# Editing an antibody against a winged helix-turn-helix regulator

The target is a winged helix-turn-helix transcriptional regulator from Cerasicoccus.

Target sequence: MEQAARSAPPPITIDPLQEQCGVRAALDVVRGRWKPFIMYELHMRRCRYSELQAAIPQVSAQALTKQLRELEHDGVVKRTVIDDSPVRVVYELTEFGWTLGDILDRLEEWGNDFLKRRNPGHQSQVCE

Starting Fv, each chain numbered sequentially: VH: QVQLQQPGAELVKPGASVKLSCKASGYDFTDYRMHWVKQRPGRGLEWIGRIFPANGKTAYNEKFKSKATLTVDKPSSTAYMALSSLTSADSAVYYCARDYLSYNLGMAYWGQGTTLTVSS VL: QAVVTQESALTTSPGETVTLTCRSSTGAVADSGPANWVQEKPDHLFTGLIGGTSIRLPGVPARFSGSLIGDKAALTITGGQTEDEAIYFCALRIGRTVVFGGGTKLTVL

Structure prediction before any mutation:
Amino acid sequence: MEQAARSAPPPITIDPLQEQCGVRAALDVVRGRWKPFIMYELHMRRCRYSELQAAIPQVSAQALTKQLRELEHDGVVKRTVIDDSPVRVVYELTEFGWTLGDILDRLEEWGNDFLKRRNPGHQSQVCE
Amino acid sequence: QVQLQQPGAELVKPGASVKLSCKASGYDFTDYRMHWVKQRPGRGLEWIGRIFPANGKTAYNEKFKSKATLTVDKPSSTAYMALSSLTSADSAVYYCARDYLSYNLGMAYWGQGTTLTVSS
Amino acid sequence: QAVVTQESALTTSPGETVTLTCRSSTGAVADSGPANWVQEKPDHLFTGLIGGTSIRLPGVPARFSGSLIGDKAALTITGGQTEDEAIYFCALRIGRTVVFGGGTKLTVL
């Protein structure tokens, strides 16, 4: 219907988190162009910001910062001060954030099947 | 259910080559990486390398880079490891093991292993 | 060329909790790469238990859990059973390579 994307602020709406089902909540956490790649790198090791930037060279600093802040806000990623010599600040998965790995793998399995159904010649690729 | 079938034994002479097989069933062979692992008594496990069947991309343990060659045959869902210039040090049990996906990187399913004996 | 170190042997009793550890020679496991845990039972029967350091693989009983403890990876068996008597290997996924530890022989008496 007709209320296509508008530049004007929308009317007052109910906070979607108040009435959201769990599937919608989970999708909201992982949606974002770079979040699957950030999650992949943090499943491999805890990372400084610059190490994430280097591992995902296509992402702008603005987008990386924004998506890290969103993952932090959702309790999936945390910033940690490591008492090395010298001290370093890293991003790593929270205990809750680690539980997303299996979910993301299940989504990958489903997505591979989906792509094969749409294009029978499709060859699977891993997120790396 | 996922199964990885390997021949139980191979007997070969020093200096020869052998091609060990691992036939996969119960899943889409092209969706998952396959590892190869060497076990000698008292020496634990040594990772040889892995291959992604969809595109043939490999990674090798440097120790085995000149010894092992990993390939796949997609139509038969079979992974292969060729071992060259065999010596008694190559006598071992060799396993294939299927990797999991991008985030949960576990070697979930293993073959029963092929016992390779290199002797005159 | 990392070296991965595990206890050579541990003994436990049915119903007890036991923790196996896995250490990297290069530093903290969190800085190296995720840990995998595999179980070897007699007759070369290997089963994957844990991937991604803490994720139970399909079909693995809930009594098995993976974690980080300090600089080490850990496999904890909560309420161990006699059938858990086995050799347990840790493997670290470092870059594009995999490095196995020497294995821990777990005896359940």
């Amino acid at each position: 219907m007709e209320q296509a994307a508008r530049s004007a602020p929308p009317p007052i709406t109910i906070d979607p988190l108040q009435e959201q089902c769990g599937v919608r909540a989970a999708l909201d956490v992982v949606r974002g162009r770079w979040k699957p790649f950030i999650m992949y790198e943090l499943h491999m090791r805890r990372c400084r910001y610059s190490e994430l930037q280097a591992a995902i060279p296509q992402v702008s600093a603005q987008a990386l910062t924004k998506q890290l802040r969103e993952l932090e806000h959702d309790g999936v990623v945390k910033r940690t001060v490591i008492d090395d010599s010298p001290v370093r600040v890293v991003y790593e998965l929270t205990e809750f954030g680690w539980t997303l790995g299996d979910i993301l793998d299940r989504l990958e399995e489903w997505g591979n099947d989906f792509l094969k159904r749409r294009n029978p010649g499709h060859q699977s690729q891993v997120c790396e | 259910q996922v199964q990885l079938q390997q021949p139980g034994a191979e007997l070969v002479k020093p200096g020869a080559s052998v091609k060990l097989s691992c036939k996969a069933s119960g899943y889409d062979f092209t969706d998952y990486r396959m590892h190869w692992v060497k076990q000698r008594p008292g020496r634990g496990l040594e990772w040889i390398g892995r291959i992604f069947p969809a595109n043939g991309k490999t990674a090798y343990n440097e120790k085995f880079k000149s010894k092992a060659t990993l390939t796949v045959d997609k139509p038969s869902s079979t992974a292969y490891m060729a071992l060259s210039s065999l010596t008694s040090a190559d006598s071992a049990v060799y396993y294939c093991a299927r990797d999991y996906l991008s985030y949960n990187l576990g070697m979930a399913y293993w073959g029963q292993g092929t016992t390779l004996t290199v002797s005159s | 060329q990392a070296v991965v170190t595990q206890e050579s042997a541990l003994t436990t009793s049915p119903g007890e909790t036991v923790t196996l550890t896995c250490r990297s020679s290069t530093g903290a496991v969190a800085d190296s790469g995720p840990a995998n845990w595999v179980q070897e039972k007699p007759d070369h029967l290997f089963t994957g238990l844990i991937g991604g350091t803490s994720i139970r693989l399909p079909g693995v009983p809930a009594r098995f859990s993976g974690s980080l403890i300090g600089d080490k990876a850990a496999l904890t068996i909560t309420g161990g059973q006699t059938e858990d008597e086995a050799i347990y290997f840790c493997a670290l996924r470092i870059g594009r390579t995999v490095v196995f530890g020497g294995g821990t022989k777990l005896t359940v008496l």

All structures and effects described here come from computer prediction rather than measurement.

## Step 1

What does light R96K do?

Result: Computed binding goes up, making this the running best. Arginine has no stable target contact, while lysine grazes the target's E128. The charges suit each other, but so faint a contact explains little.

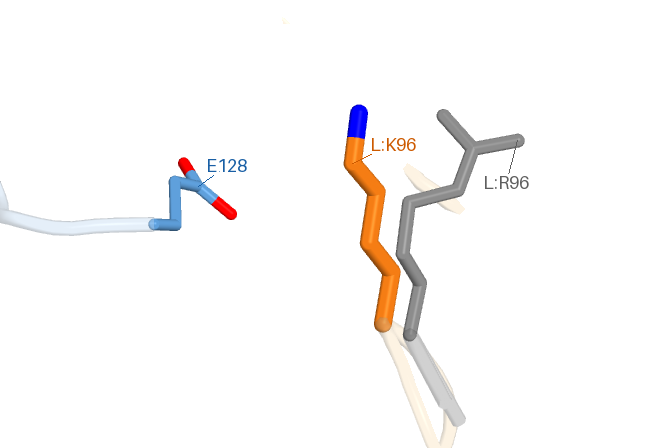
Light R96K near E128, with the old side chain gray, the new orange and the target blue. In every panel, a dashed line is a polar contact in that particular model; only those that persist from model to model count as bonds in the text.

## Step 2

How do heavy N104D, light S32N and light G52L fare together?

Result: They come out far behind in the prediction, with no reliable pose. Heavy N104 previously hydrogen-bonds to the target's G101 and D105, where aspartate might be repelled. The light positions only skim the target, and no edit is isolated.

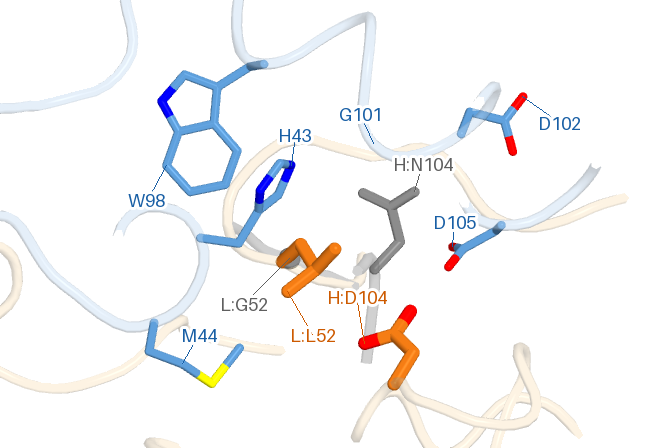
Heavy N104D and light G52L, overlaid near target W98, G101 and D105.

## Step 3

What about light G52V alone?

Result: It is a much poorer predicted binder, and its placement is uncertain. The glycine lies just against the target's W98, perhaps leaving no room for valine or leucine.

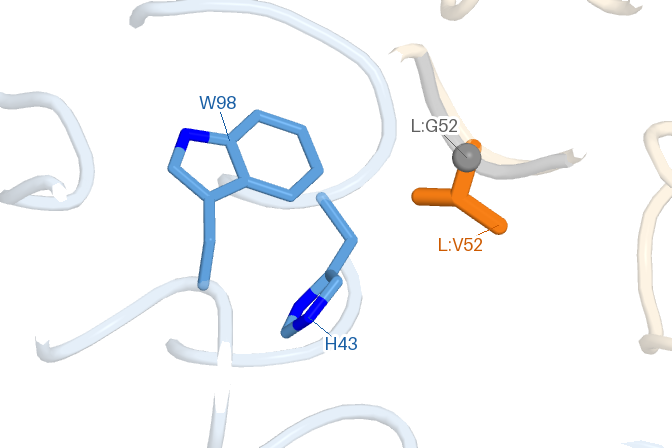
Light G52V, overlaid near target H43 and W98.

## Step 4

What follows from heavy A54G with light G95R?

Result: The pair is predicted to boost binding, and both edits stay. Heavy 54 still brushes the target's Q123 and S124, while neighboring heavy N55 gains a hydrogen bond to Q125, possibly through added loop flexibility. Light R95 approaches the target's like-charged R45, hardly an obvious benefit.

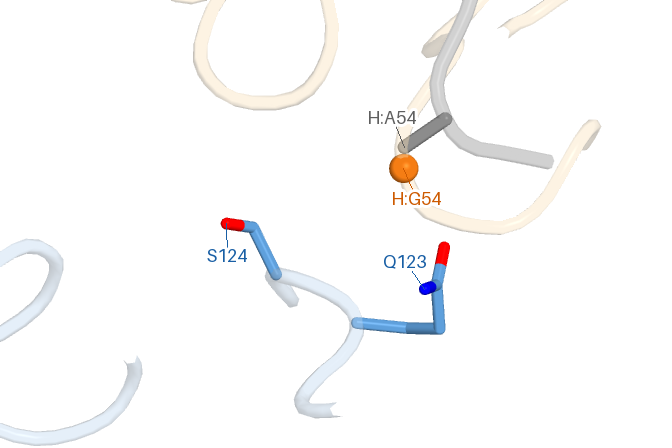
Heavy A54G beside target Q123 and S124.

## Step 5

How does light R95Y compare?

Result: Computed binding goes down sharply, and no dependable pose emerges. Removing a positive charge near the target's R45 should help, so the contacts offer no explanation. Perhaps a rigid ring fits worse than glycine or flexible arginine.

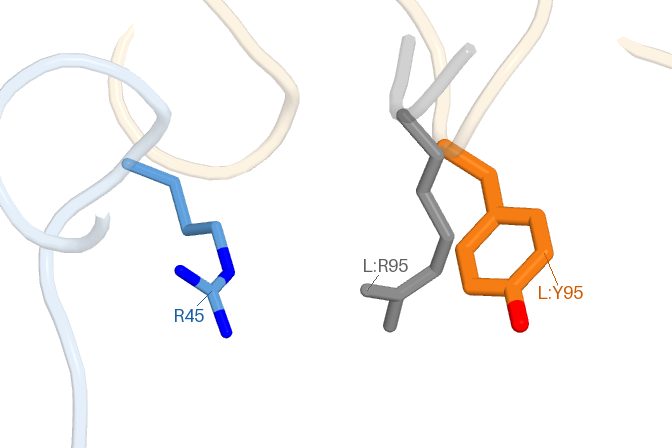
Light R95Y, overlaid near target R45.

## Step 6

What happens with heavy D31N and L101G?

Result: This design comes out ahead in the prediction and becomes the running best. Heavy 31 loses its salt bridge to the target's K116 but keeps its hydrogen bond to S124. Glycine gives up leucine's packing on D105 and E109. Meanwhile, heavy T30 gains a hydrogen bond to S124 and heavy Y100 packs against D102. Shedding a greasy side chain beside acids may help, though neither edit is tested alone.

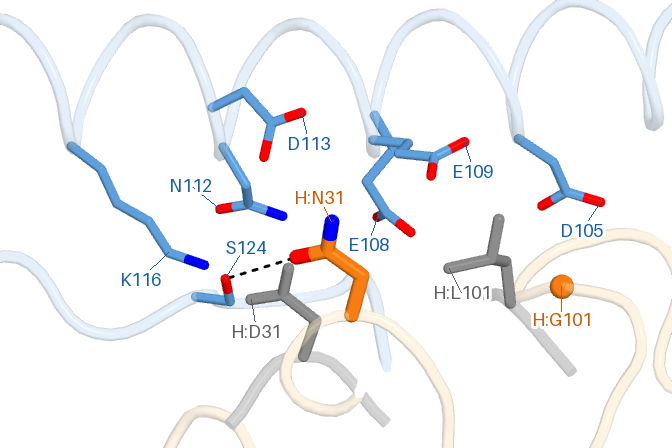
Heavy D31N and L101G near target D105, E109, K116 and S124.

## Step 7

Where does light P34K lead?

Result: It is predicted to diminish binding greatly, leaving the pose unresolved. Proline rests on the target's M44, a nonpolar contact that probably suits a compact ring better than a long, charged chain.

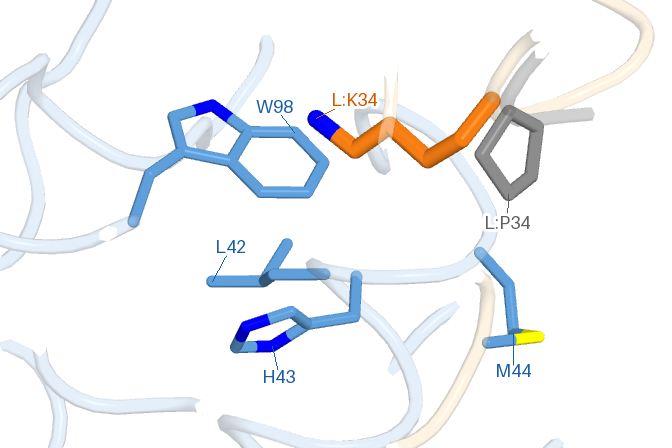
Light P34K, overlaid near target H43, M44 and W98.

## Step 8

What do heavy D28E and N31F do together?

Result: The variant falls far behind in the prediction, without a trustworthy pose. Beforehand, heavy D28 forms a salt bridge with the target's K116, and heavy N31 hydrogen-bonds to S124. Glutamate changes the reach and phenylalanine lacks a polar group, but their effects cannot be separated.

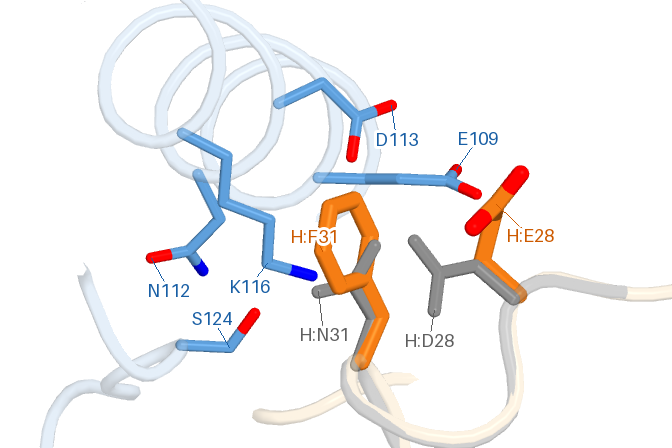
Heavy D28E and N31F, overlaid near target D113, K116 and S124.

## Step 9

How about heavy G54A with light P34S?

Result: Computed binding drops steeply. The restored alanine packs on the target's S124, and heavy N55 loses its bond to Q125. Serine only skims H43, M44 and W98, where proline packs against M44. Since earlier designs tolerate alanine, losing proline seems the likelier cause.

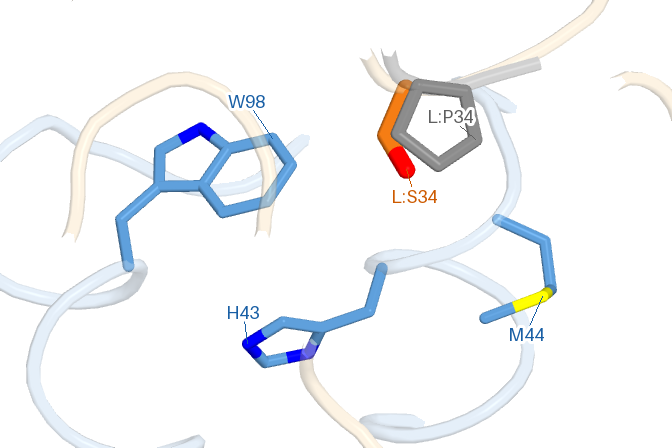
Light P34S beside target H43, M44 and W98.

## Step 10

What comes of heavy N31Y and Y100Q?

Result: Predicted binding is essentially unchanged, so the running best stands. Tyrosine trades a hydrogen bond to the target's S124 for packing on E109 and S124. Glutamine leaves D102 and makes a backbone hydrogen bond with R106. One salt bridge forms, heavy R50 to E128, as another breaks, heavy D28 to K116, so gains may offset losses. Heavy 31 can apparently hold a ring.

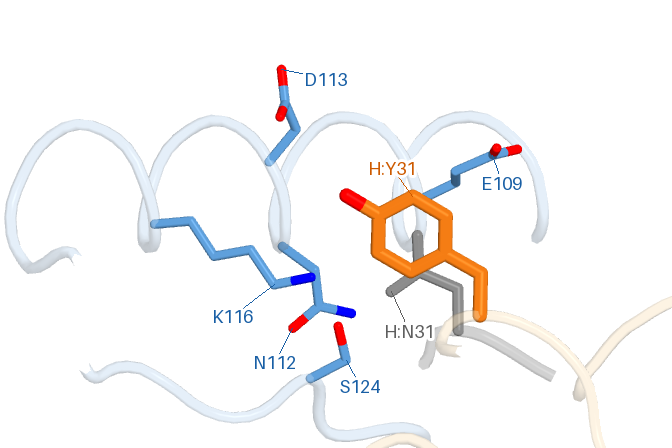
Heavy N31Y near target E109, K116 and S124.

## Step 11

What if heavy Y100F, heavy N104D and light G33R are combined?

Result: They give a far poorer predicted binder with no credible pose. Phenylalanine lacks the hydroxyl that could bond to the target's D102, aspartate again brings negative charge near D105, and arginine adds bulk beside M44. Any of these could be responsible.

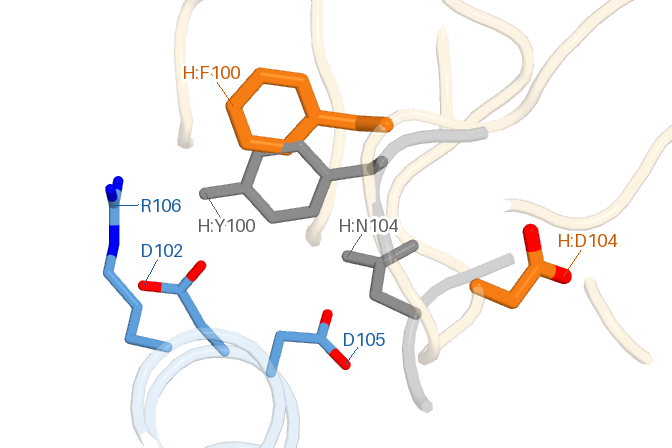
Heavy Y100F and N104D near target D102, D105 and R106.

## Step 12

How do heavy R50F, light D31S and light S32R perform?

Result: Together they are predicted to diminish binding severely. Heavy 50 loses its faint touch on the target's E128, and light R32 brushes M44 and positively charged R45. Light S31 still packs on R46 but loses the salt bridges to R46 and R88, while light A30 loses its backbone hydrogen bond to R46.

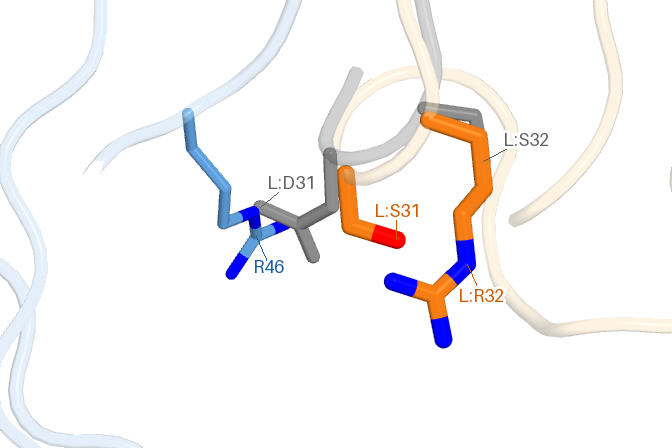
Light D31S and S32R, overlaid near target R46.

## Step 13

What is the effect of heavy T30S with light D31Q?

Result: Computed binding goes down a long way. Serine preserves threonine's hydrogen bonds to the target's K116 and S124. Neutral glutamine packs on R46, but both salt bridges and light A30's backbone bond disappear, pointing toward light 31 as the cause.

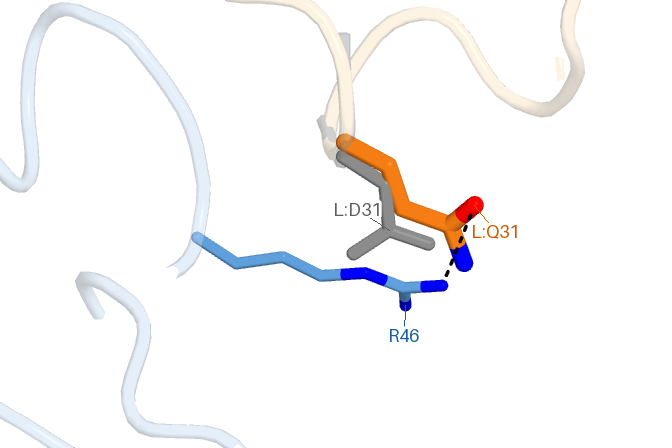
Light D31Q, overlaid near target R46.

## Step 14

And light D31L by itself?

Result: It comes out behind in the prediction. Leucine packs on the target's R46, yet the same salt bridges and backbone bond vanish. All three neutral replacements share these losses, suggesting that aspartate's charge anchors the loop.

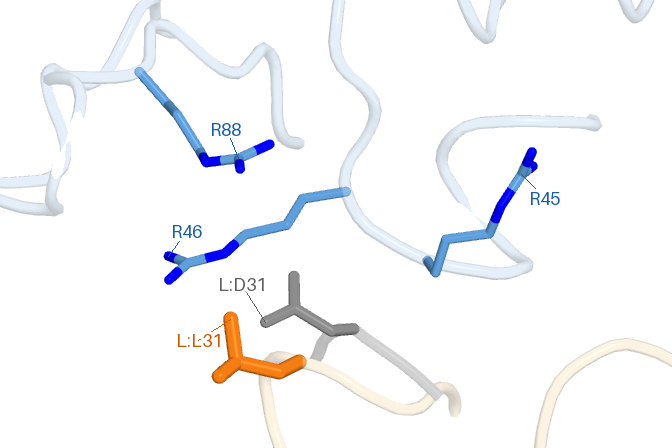
Light D31L near target R45, R46 and R88.

## Step 15

What do heavy R33H, heavy Y100K and light T53N bring?

Result: The combination is a better predicted binder and is kept. Lysine replaces tyrosine's hydrogen bond and packing on the target's D102 with a salt bridge, despite nearby R106. Histidine retains only the touch on V126 from arginine's several faint contacts. Light N53 newly grazes W98, and light P34 now packs there too. The salt bridge plausibly helps, but no edit can be credited alone.

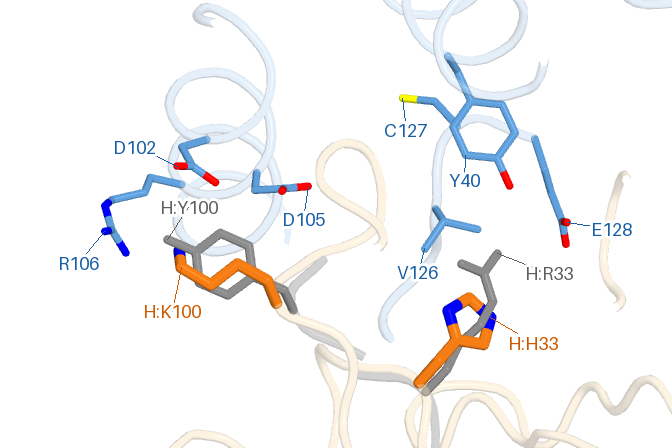
Heavy Y100K and R33H near target D102, R106, V126 and E128.

## What the target wants

The best design comes from step 15, with a confidently modelled interface and far better predicted binding than the start. It carries heavy D31N, R33H, A54G, Y100K and L101G, plus light T53N, G95R and R96K.

Final sequences: VH: QVQLQQPGAELVKPGASVKLSCKASGYDFTNYHMHWVKQRPGRGLEWIGRIFPGNGKTAYNEKFKSKATLTVDKPSSTAYMALSSLTSADSAVYYCARDKGSYNLGMAYWGQGTTLTVSS VL: QAVVTQESALTTSPGETVTLTCRSSTGAVADSGPANWVQEKPDHLFTGLIGGNSIRLPGVPARFSGSLIGDKAALTITGGQTEDEAIYFCALRIRKTVVFGGGTKLTVL

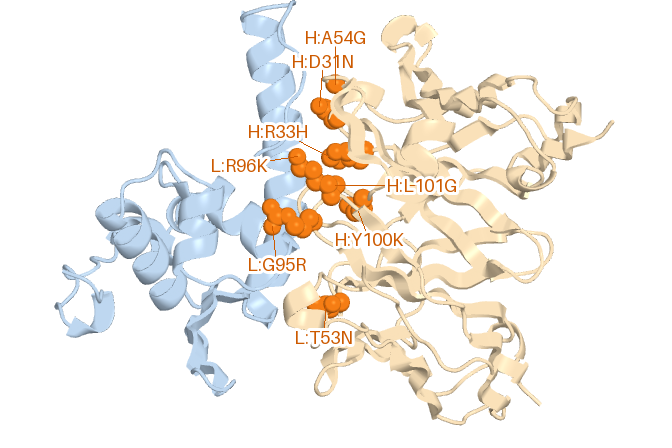
The final complex, with the target pale blue, the binder pale orange and changed side chains as orange spheres.

The predictions favor hydrogen-bond donors along the target's acidic helix: heavy S102 and N104 engage D105, E108 and D102, with heavy K100 pairing with D102. Heavy Y103 buries its ring among M39, Y40, H43 and L104, and heavy F52 packs on S124 through V126, though neither is ever edited. Polar heavy T30, N31 and N55 bond to S124 and Q125, while heavy K57 and light K96 pair with E128.

On the light chain, the predictions favor aspartate at 31 facing R46 and R88, proline at 34 against M44 and W98, and glycine at 52. They disfavor neutralizing light 31, enlarging light 52, lysine at light 34 and tyrosine at light 95. Aspartate at heavy 104 also looks risky, although it appears only alongside other edits.